The binder covered a mostly helical surface of a DUF1870 domain-containing protein from Stenotrophomonas, where methionines, leucines and histidines lay among charged residues, with loops and a short strand at the margins. All structures and binding outcomes here were computed, and none was checked by experiment.

Target sequence: MNSKELQAARKLLMLEASEAAEFIGNVSVRSWQYWETGQRTIPADVIDRIGDLLRMRRDMIGAIDSAAPSGQLQLRYFSSLGEFRSAHADGTVLGWRLHQSAVAHFVGGGRAELA

Starting 79-residue minibinder: MSYAEKLLEKILKKIKDERLKEAIEAAVRERSKGLEGYFSELAEAIASLAKILFKEEKGEEVKEAKKFLAKELIKILSQ

The predicted pose of the binder on its target:
Amino acid sequence: MNSKELQAARKLLMLEASEAAEFIGNVSVRSWQYWETGQRTIPADVIDRIGDLLRMRRDMIGAIDSAAPSGQLQLRYFSSLGEFRSAHADGTVLGWRLHQSAVAHFVGGGRAELA
Amino acid sequence: MSYAEKLLEKILKKIKDERLKEAIEAAVRERSKGLEGYFSELAEAIASLAKILFKEEKGEEVKEAKKFLAKELIKILSQ
């Protein structure tokens, strides 16, 4: 995974740079930005963690795509962490963003209506 | 019992092929570490079930297990 792929993956997961820095990298946002601009080598554990998130997203979407009922999906999209936690009390930033990212996929594909 | 464990039990009840059951259980044992709470349980369920179920294209039991997994994931995304 190179610097541009890291940035693309972060945006696909709908994470802000500060959120990825804190919850994936355990670093400052400046250090994360150095990785995305190619100014520093991306640590292997960071590559593994974002790879895990990408696999979880892909697997969730694929499971729904292959076996979902016909018609439009009725999904929820939470615009903030606070809104997400009102429905999922122990929700995490990464959980919220993965939820958003999966739902956005179906919205973008014309497969979802949001409540 | 966790959501992932409950989902696994329901899926295994639909599977009669013992080799497939063993493969699913092995995948669950290799579940991702380092994720917490809601996300961790969802990750375990998805990684374990999808890795096996989507490689096995045959059999009514696999088809039904895939439908069940899809319904549970839609429920998660609709709540």

Initially the binder's third helix set Phe39 against target Leu53, Met56, Gly95 and Leu98, while its fourth lay along target Met60, Ile64 and His99. Each design was built on, and compared with, the best so far, called the current lead.

After Tyr38 to Lys and Leu73 to Ala, predicted binding was far better than that of the starting design. Position 38, in the third helix, traded packing on target His88 for a backbone hydrogen bond with target Asp90. Position 73, in the fourth, kept target Ile64 but released Met60, which binder Ala43 now reached. Less bulk may have let the helices settle differently, though neither substitution was tested alone. Both were carried forward.

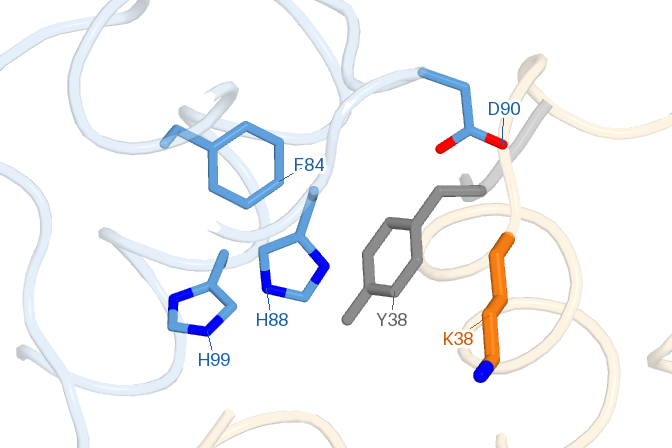
Tyr38 to Lys near target Phe84, His88, Asp90 and His99, with the old side chain gray, the new one orange and target residues blue. Here and below, any dashes link polar atoms that lie close in one sampled model; the text goes by what most predictions agree on, which may be fewer bonds.

Phe39 to Gln with Ala43 to Glu: a much worse binder in the prediction. These third-helix residues had rested on target Phe84, Gly95, Leu98, His99 and Met60, and the variant could not be placed reliably. Polar groups were probably costly on this largely nonpolar patch.

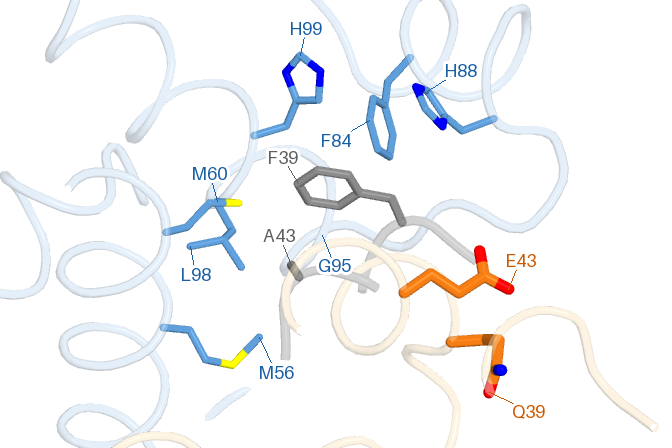
Phe39 to Gln and Ala43 to Glu, laid onto the earlier pose, near target Met60, Phe84, Leu98 and His99.

Following Leu35 to Phe and Leu77 to Met, the binder was predicted to bind about as strongly as before. Loop position 35 still met target Leu53, Met56 and Leu94. Position 77, in the fourth helix, exchanged target Ala102 and Val103 for Ile64 and kept its backbone bond to target Arg76. Both sites seemed to tolerate another hydrophobic residue, and the current lead stayed.

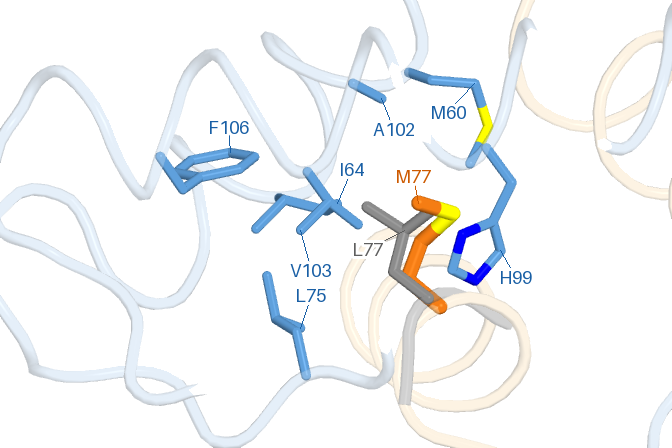
Leu77 to Met among target Met60, Ile64, His99, Ala102 and Val103.

The variant with Glu36 to Ala and Ala43 to Gly showed greatly reduced binding in the model. Loop residue Ala36 gained target Leu94 and a backbone hydrogen bond with Thr92, but Gly43 only grazed target Met56 and Met60. Glycine removed the methyl group that had met Met60 and tends to loosen helices, which may have outweighed those gains.

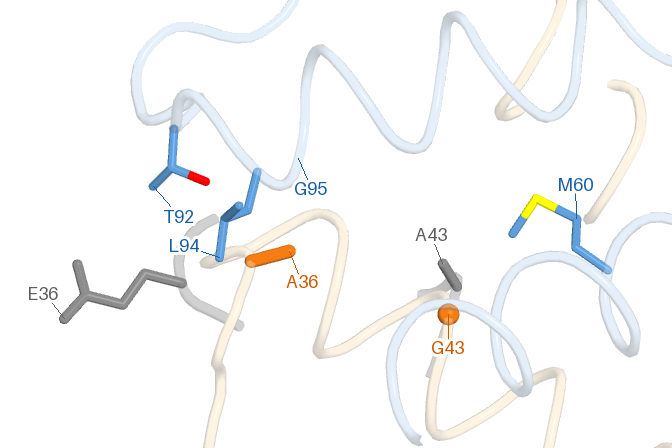
Glu36 to Ala and Ala43 to Gly near target Met60, Thr92 and Leu94, with the old binder laid onto the new pose.

The predicted effect of Ala43 to Lys and Ala47 to Leu was much weaker binding. Lys43 left target Met60 for a salt bridge with Asp59, while Leu47, a helical turn along, lost the alanine's hold on target Met56. The binder shifted, and its Leu35 came off target Leu53 and Leu94. The new charge pair apparently could not repay the disturbed packing.

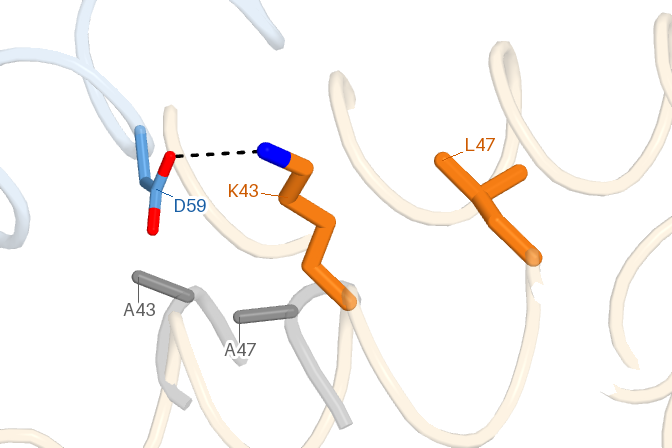
Ala43 to Lys and Ala47 to Leu near target Asp59, with the old binder laid onto the new pose.

With Ala47 to Ser and Lys51 to Arg, both in the third helix, computed binding was better than that of the current lead. Ser47 stayed on target Met56 and added a hydrogen bond to Asp59, plausibly a good use of a small polar residue at the edge of a nonpolar patch. Arg51 came near the like-charged target Arg55, which offered no obvious benefit. The pair joined the current lead.

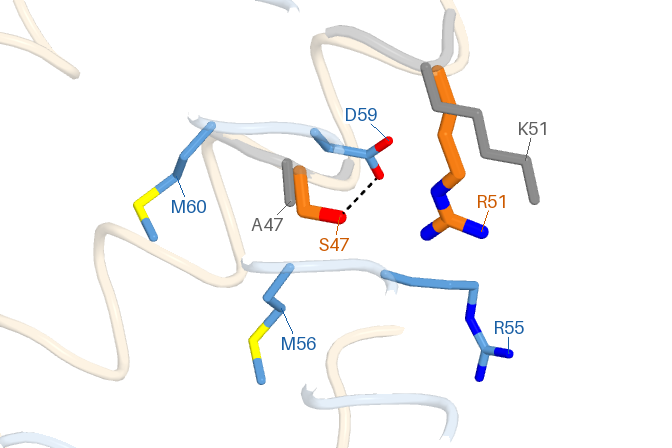
Ala47 to Ser and Lys51 to Arg beside target Arg55, Met56, Asp59 and Met60.

Ser32 to Pro, Leu35 to Ile and Phe39 to Tyr: a far worse binder, as modelled. In the loop, Pro32 only brushed the target and Ile35 kept the leucine's partners. Tyr39 retained target Phe84 and His99 and gained His88, but lost Met60, Gly95 and Leu98. Binder Ala43 also left Met60, so thinner coverage of this nonpolar patch may have been responsible.

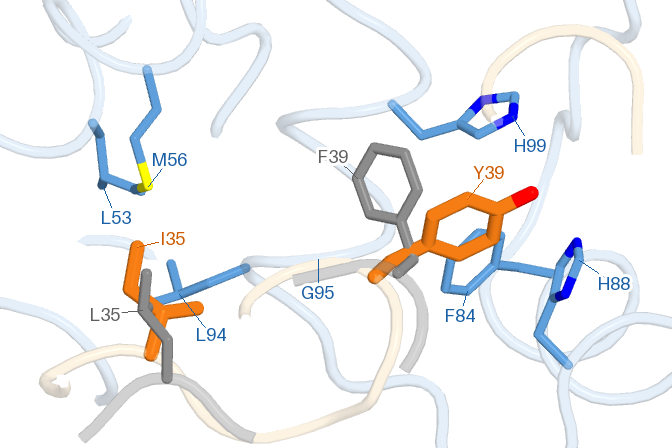
Phe39 to Tyr and Leu35 to Ile near target Leu53, Met56, Phe84, His88 and His99.

Following Glu36 to Tyr, Phe39 to Leu and Phe54 to Met, the binder was expected to bind much more weakly. Tyr36 reached target Met56 and Leu94, but Leu39 kept only Phe84 of the ring's former partners. Farther along the third helix, Met54 hardly reached target Ala63 and Ser66, where phenylalanine had rested. Losing the flat aromatic faces probably cost more than the tyrosine supplied.

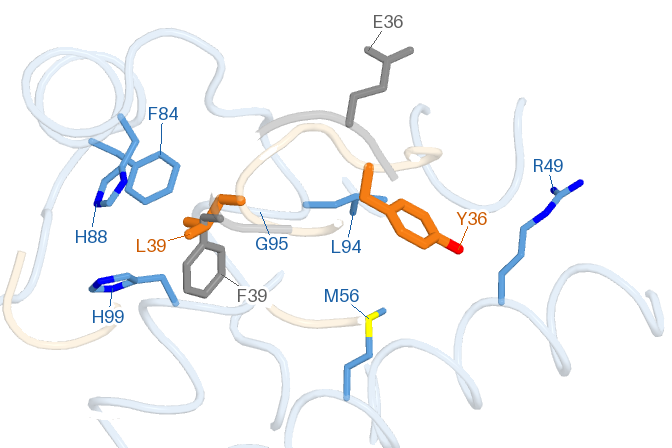
Phe39 to Leu and Glu36 to Tyr near target Met56, Phe84, Leu94 and His99.

The variant with Ala43 to Arg, Glu44 to Lys and Ile74 to Val showed sharply reduced predicted binding. Arg43 moved from target Met60 to Met56 and Leu98, bringing a charge into nonpolar surroundings, a plausible penalty. Lys44 touched Met56 as the glutamate had, and the shorter Val74, in the fourth helix, kept target Ile64 but lost target Leu73.

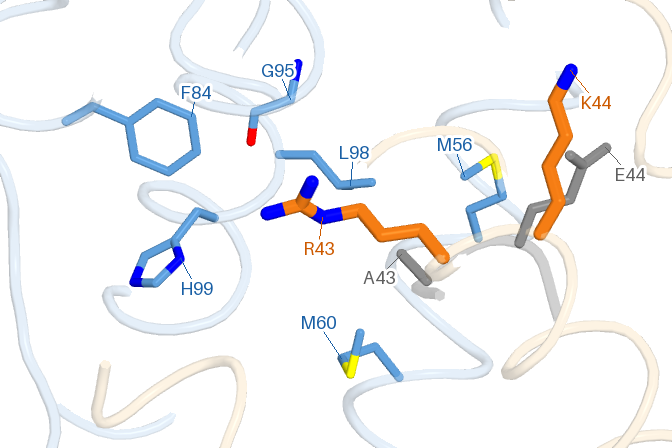
Ala43 to Arg and Glu44 to Lys near target Met56, Met60 and Leu98.

The computed effect of Ala43 to Phe and Glu44 to Trp was stronger binding. Where alanine had met only target Met60, Phe43 also reached Met56, Arg57, Leu98, His99 and Ala102, while Trp44 lay on Met56. The phenyl ring appeared to fill a hydrophobic hollow between target helices, although the tryptophan's share could not be separated. Both substitutions entered the current lead.

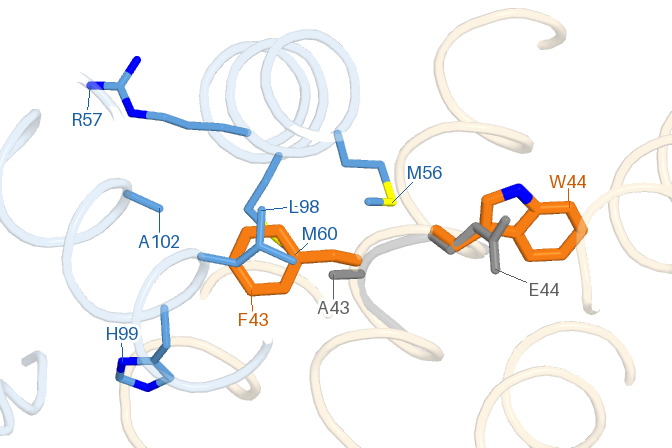
Ala43 to Phe and Glu44 to Trp against target Met56, Arg57, Met60, Leu98, His99 and Ala102.

After Leu35 to Ile and Phe39 to Tyr, modelled binding was on par with that of the current lead. Ile35 slipped off target Met56, and Tyr39 moved from target Phe84, His88 and His99 to Arg49, Leu53, Met56 and Leu94. Binder Glu36 approached the like-charged target Asp52, and binder Trp44 lost Met56. Gains and losses seemed to cancel, and the pair was not kept.

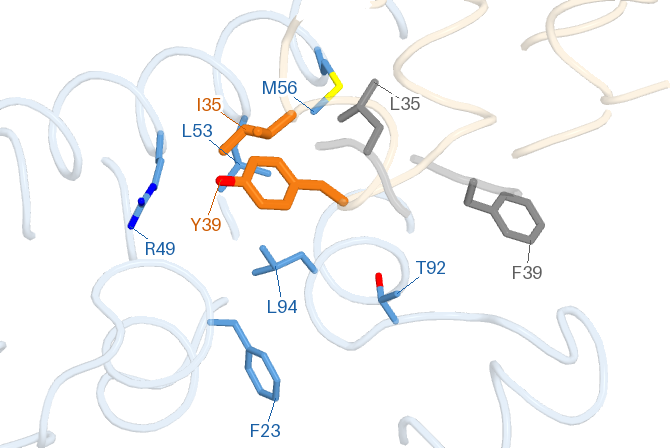
Phe39 to Tyr and Leu35 to Ile near target Arg49, Leu53, Met56 and Leu94, with the old binder laid onto the new pose.

Ala50 to Pro with Ser78 to Thr: a much worse binder by prediction. Ala50 had only skimmed target Asp59, and Ser78, near the binder's end, the target's Gln74 to Arg76, yet no dependable pose emerged. Proline lacks the amide hydrogen a helix needs, so it may have distorted the third helix.

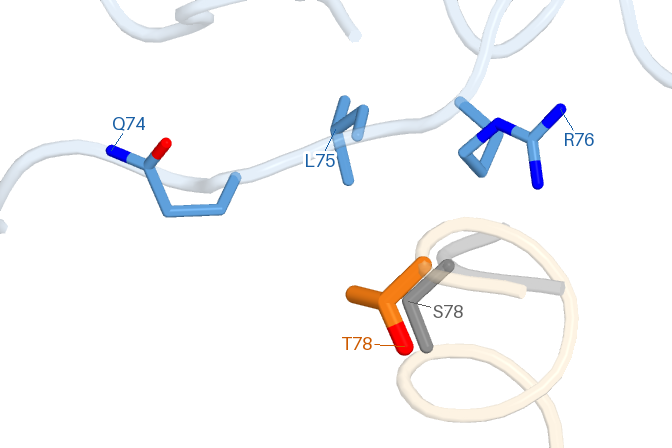
Ser78 to Thr beside target Gln74, Leu75 and Arg76.

Following Ser32 to Pro, Phe39 to Tyr and Trp44 to Glu, the binder was predicted to bind far more weakly. Pro32 came just within reach of target Asp52, and Tyr39 kept the phenylalanine's partners while hydrogen bonding to target His99. Glu44 still touched target Met56, though with less nonpolar surface than tryptophan. That may have mattered, but the contacts did not explain so large a drop.

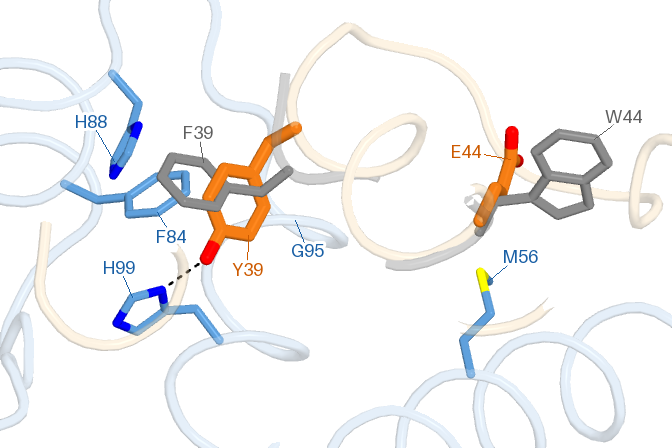
Phe39 to Tyr and Trp44 to Glu near target Met56, Phe84, His88 and His99.

The variant with Ser32 to Pro, Leu35 to Ile and Phe39 to Tyr showed improved binding in the calculation. Pro32 rested on target Asp52, where serine had made no lasting contact, and Ile35 held target Met56. Tyr39 stayed against target Phe84, His88, Gly95 and His99, adding a hydrogen bond to His99. The same trio had fared badly before Phe43 and Trp44 were present, so its value depended on that background. Ile35 and Tyr39 without the proline had brought no gain, suggesting that a stiffer loop helped seat the tyrosine. All three were carried forward.

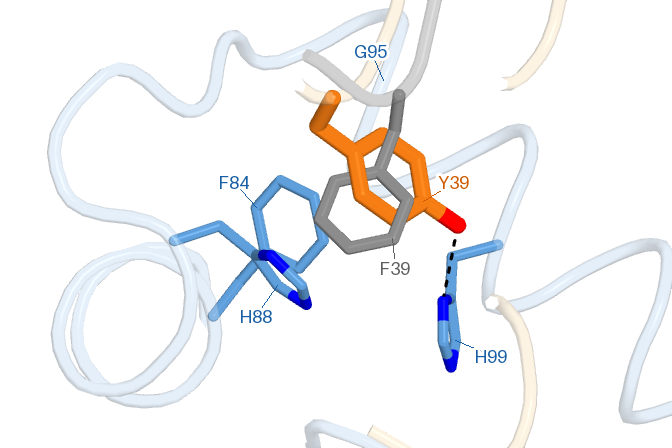
Phe39 to Tyr among target Phe84, His88, Gly95 and His99.

The expected effect of Glu25 to Asp and Phe43 to Ile was weaker binding. Position 25, in the second helix, had no stable target contact in either form. Ile43 touched target Met56, Met60 and Leu98 just as phenylalanine had, so the smaller, branched side chain perhaps filled the hollow less well, though the aspartate could also have weakened its own helix.

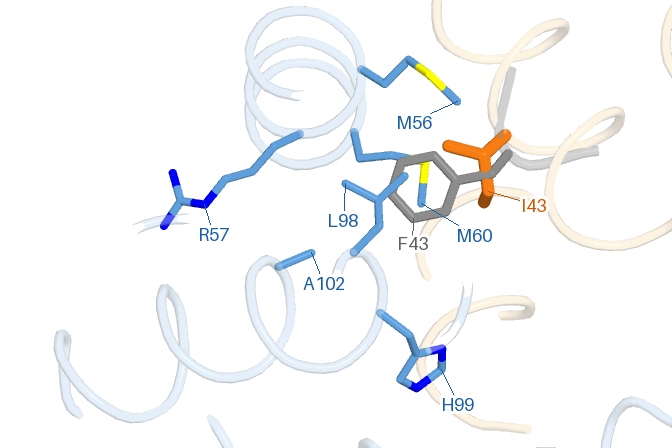
Phe43 to Ile near target Met56, Met60 and Leu98.

After Phe43 to Lys, Phe54 to His and Ile74 to Trp, predicted binding was far worse than that of the current lead. No trustworthy pose was found. The old residues had covered target Met56, Met60 and Leu98 (position 43), Ala63 and Ser66 (54), and Ile64 and Leu73 (74). Added charge, polarity or bulk could each have disrupted this packing.

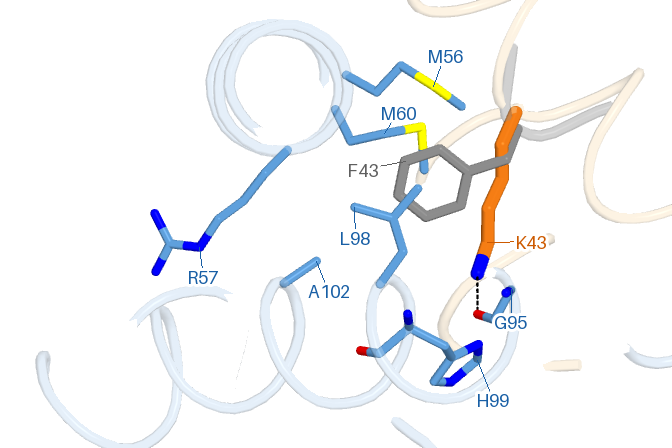
Phe43 to Lys near target Met56, Met60, Leu98 and His99.

Gly34 to Ile with Ala65 to Gly: a far worse binder in the model. Gly34 had lightly touched target Leu94, neither new residue held a contact, and the pose moved. The cause was probably indirect, since isoleucine restricts a loop conformation that glycine allows, and glycine at 65 could loosen the fourth helix.

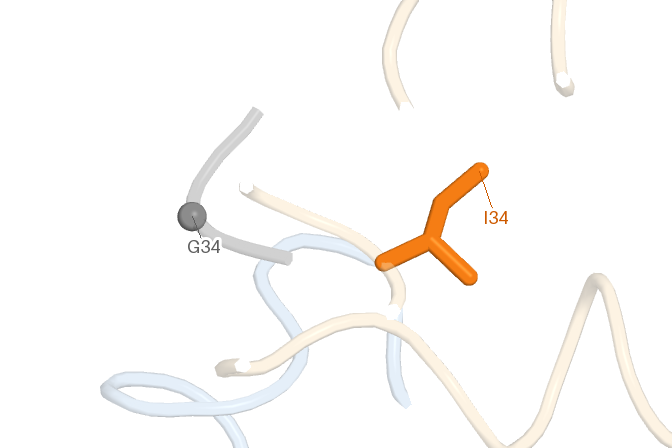
Gly34 to Ile, with the old binder laid onto the new pose and no target residue near enough to draw.

The best design overall combined Pro32, Ile35, Lys38, Tyr39, Phe43, Trp44, Ser47, Arg51 and Ala73. Its interface was modelled with confidence, and its predicted binding was far better than at the start.

Final sequence: MSYAEKLLEKILKKIKDERLKEAIEAAVRERPKGIEGKYSELFWAISSLARILFKEEKGEEVKEAKKFLAKEAIKILSQ

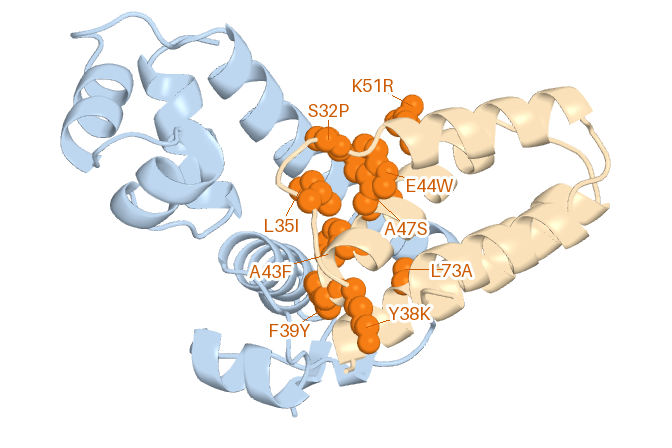
The final complex, with the target pale blue, the binder pale orange and side chains that differ from the start as orange spheres.

The predictions favored a binder that covered the target's Met56, Met60 and Leu98 with aromatic and other nonpolar side chains. The best arrangement had phenylalanine at binder position 43, tryptophan beside it at 44, and an aromatic ring at 39 against target Phe84, His88 and His99. Tyrosine there was favored only alongside Pro32, Ile35, Phe43 and Trp44. Binder Phe54 covered target Ala63 and Ser66, while Ala73, Ile74 and Leu77 surrounded target Ile64, with Leu77 also bonding backbone to backbone with target Arg76. Polar residues fitted at the rim, as with Lys38 near target Asp90 and a small serine at 47.

The predictions disfavored designs with a charge or glycine at binder position 43, a nonaromatic residue at 39 or 54, proline or glycine within the interface helices, or a bulky replacement for loop Gly34. These substitutions always came with others, so the combinations were better supported than any single choice.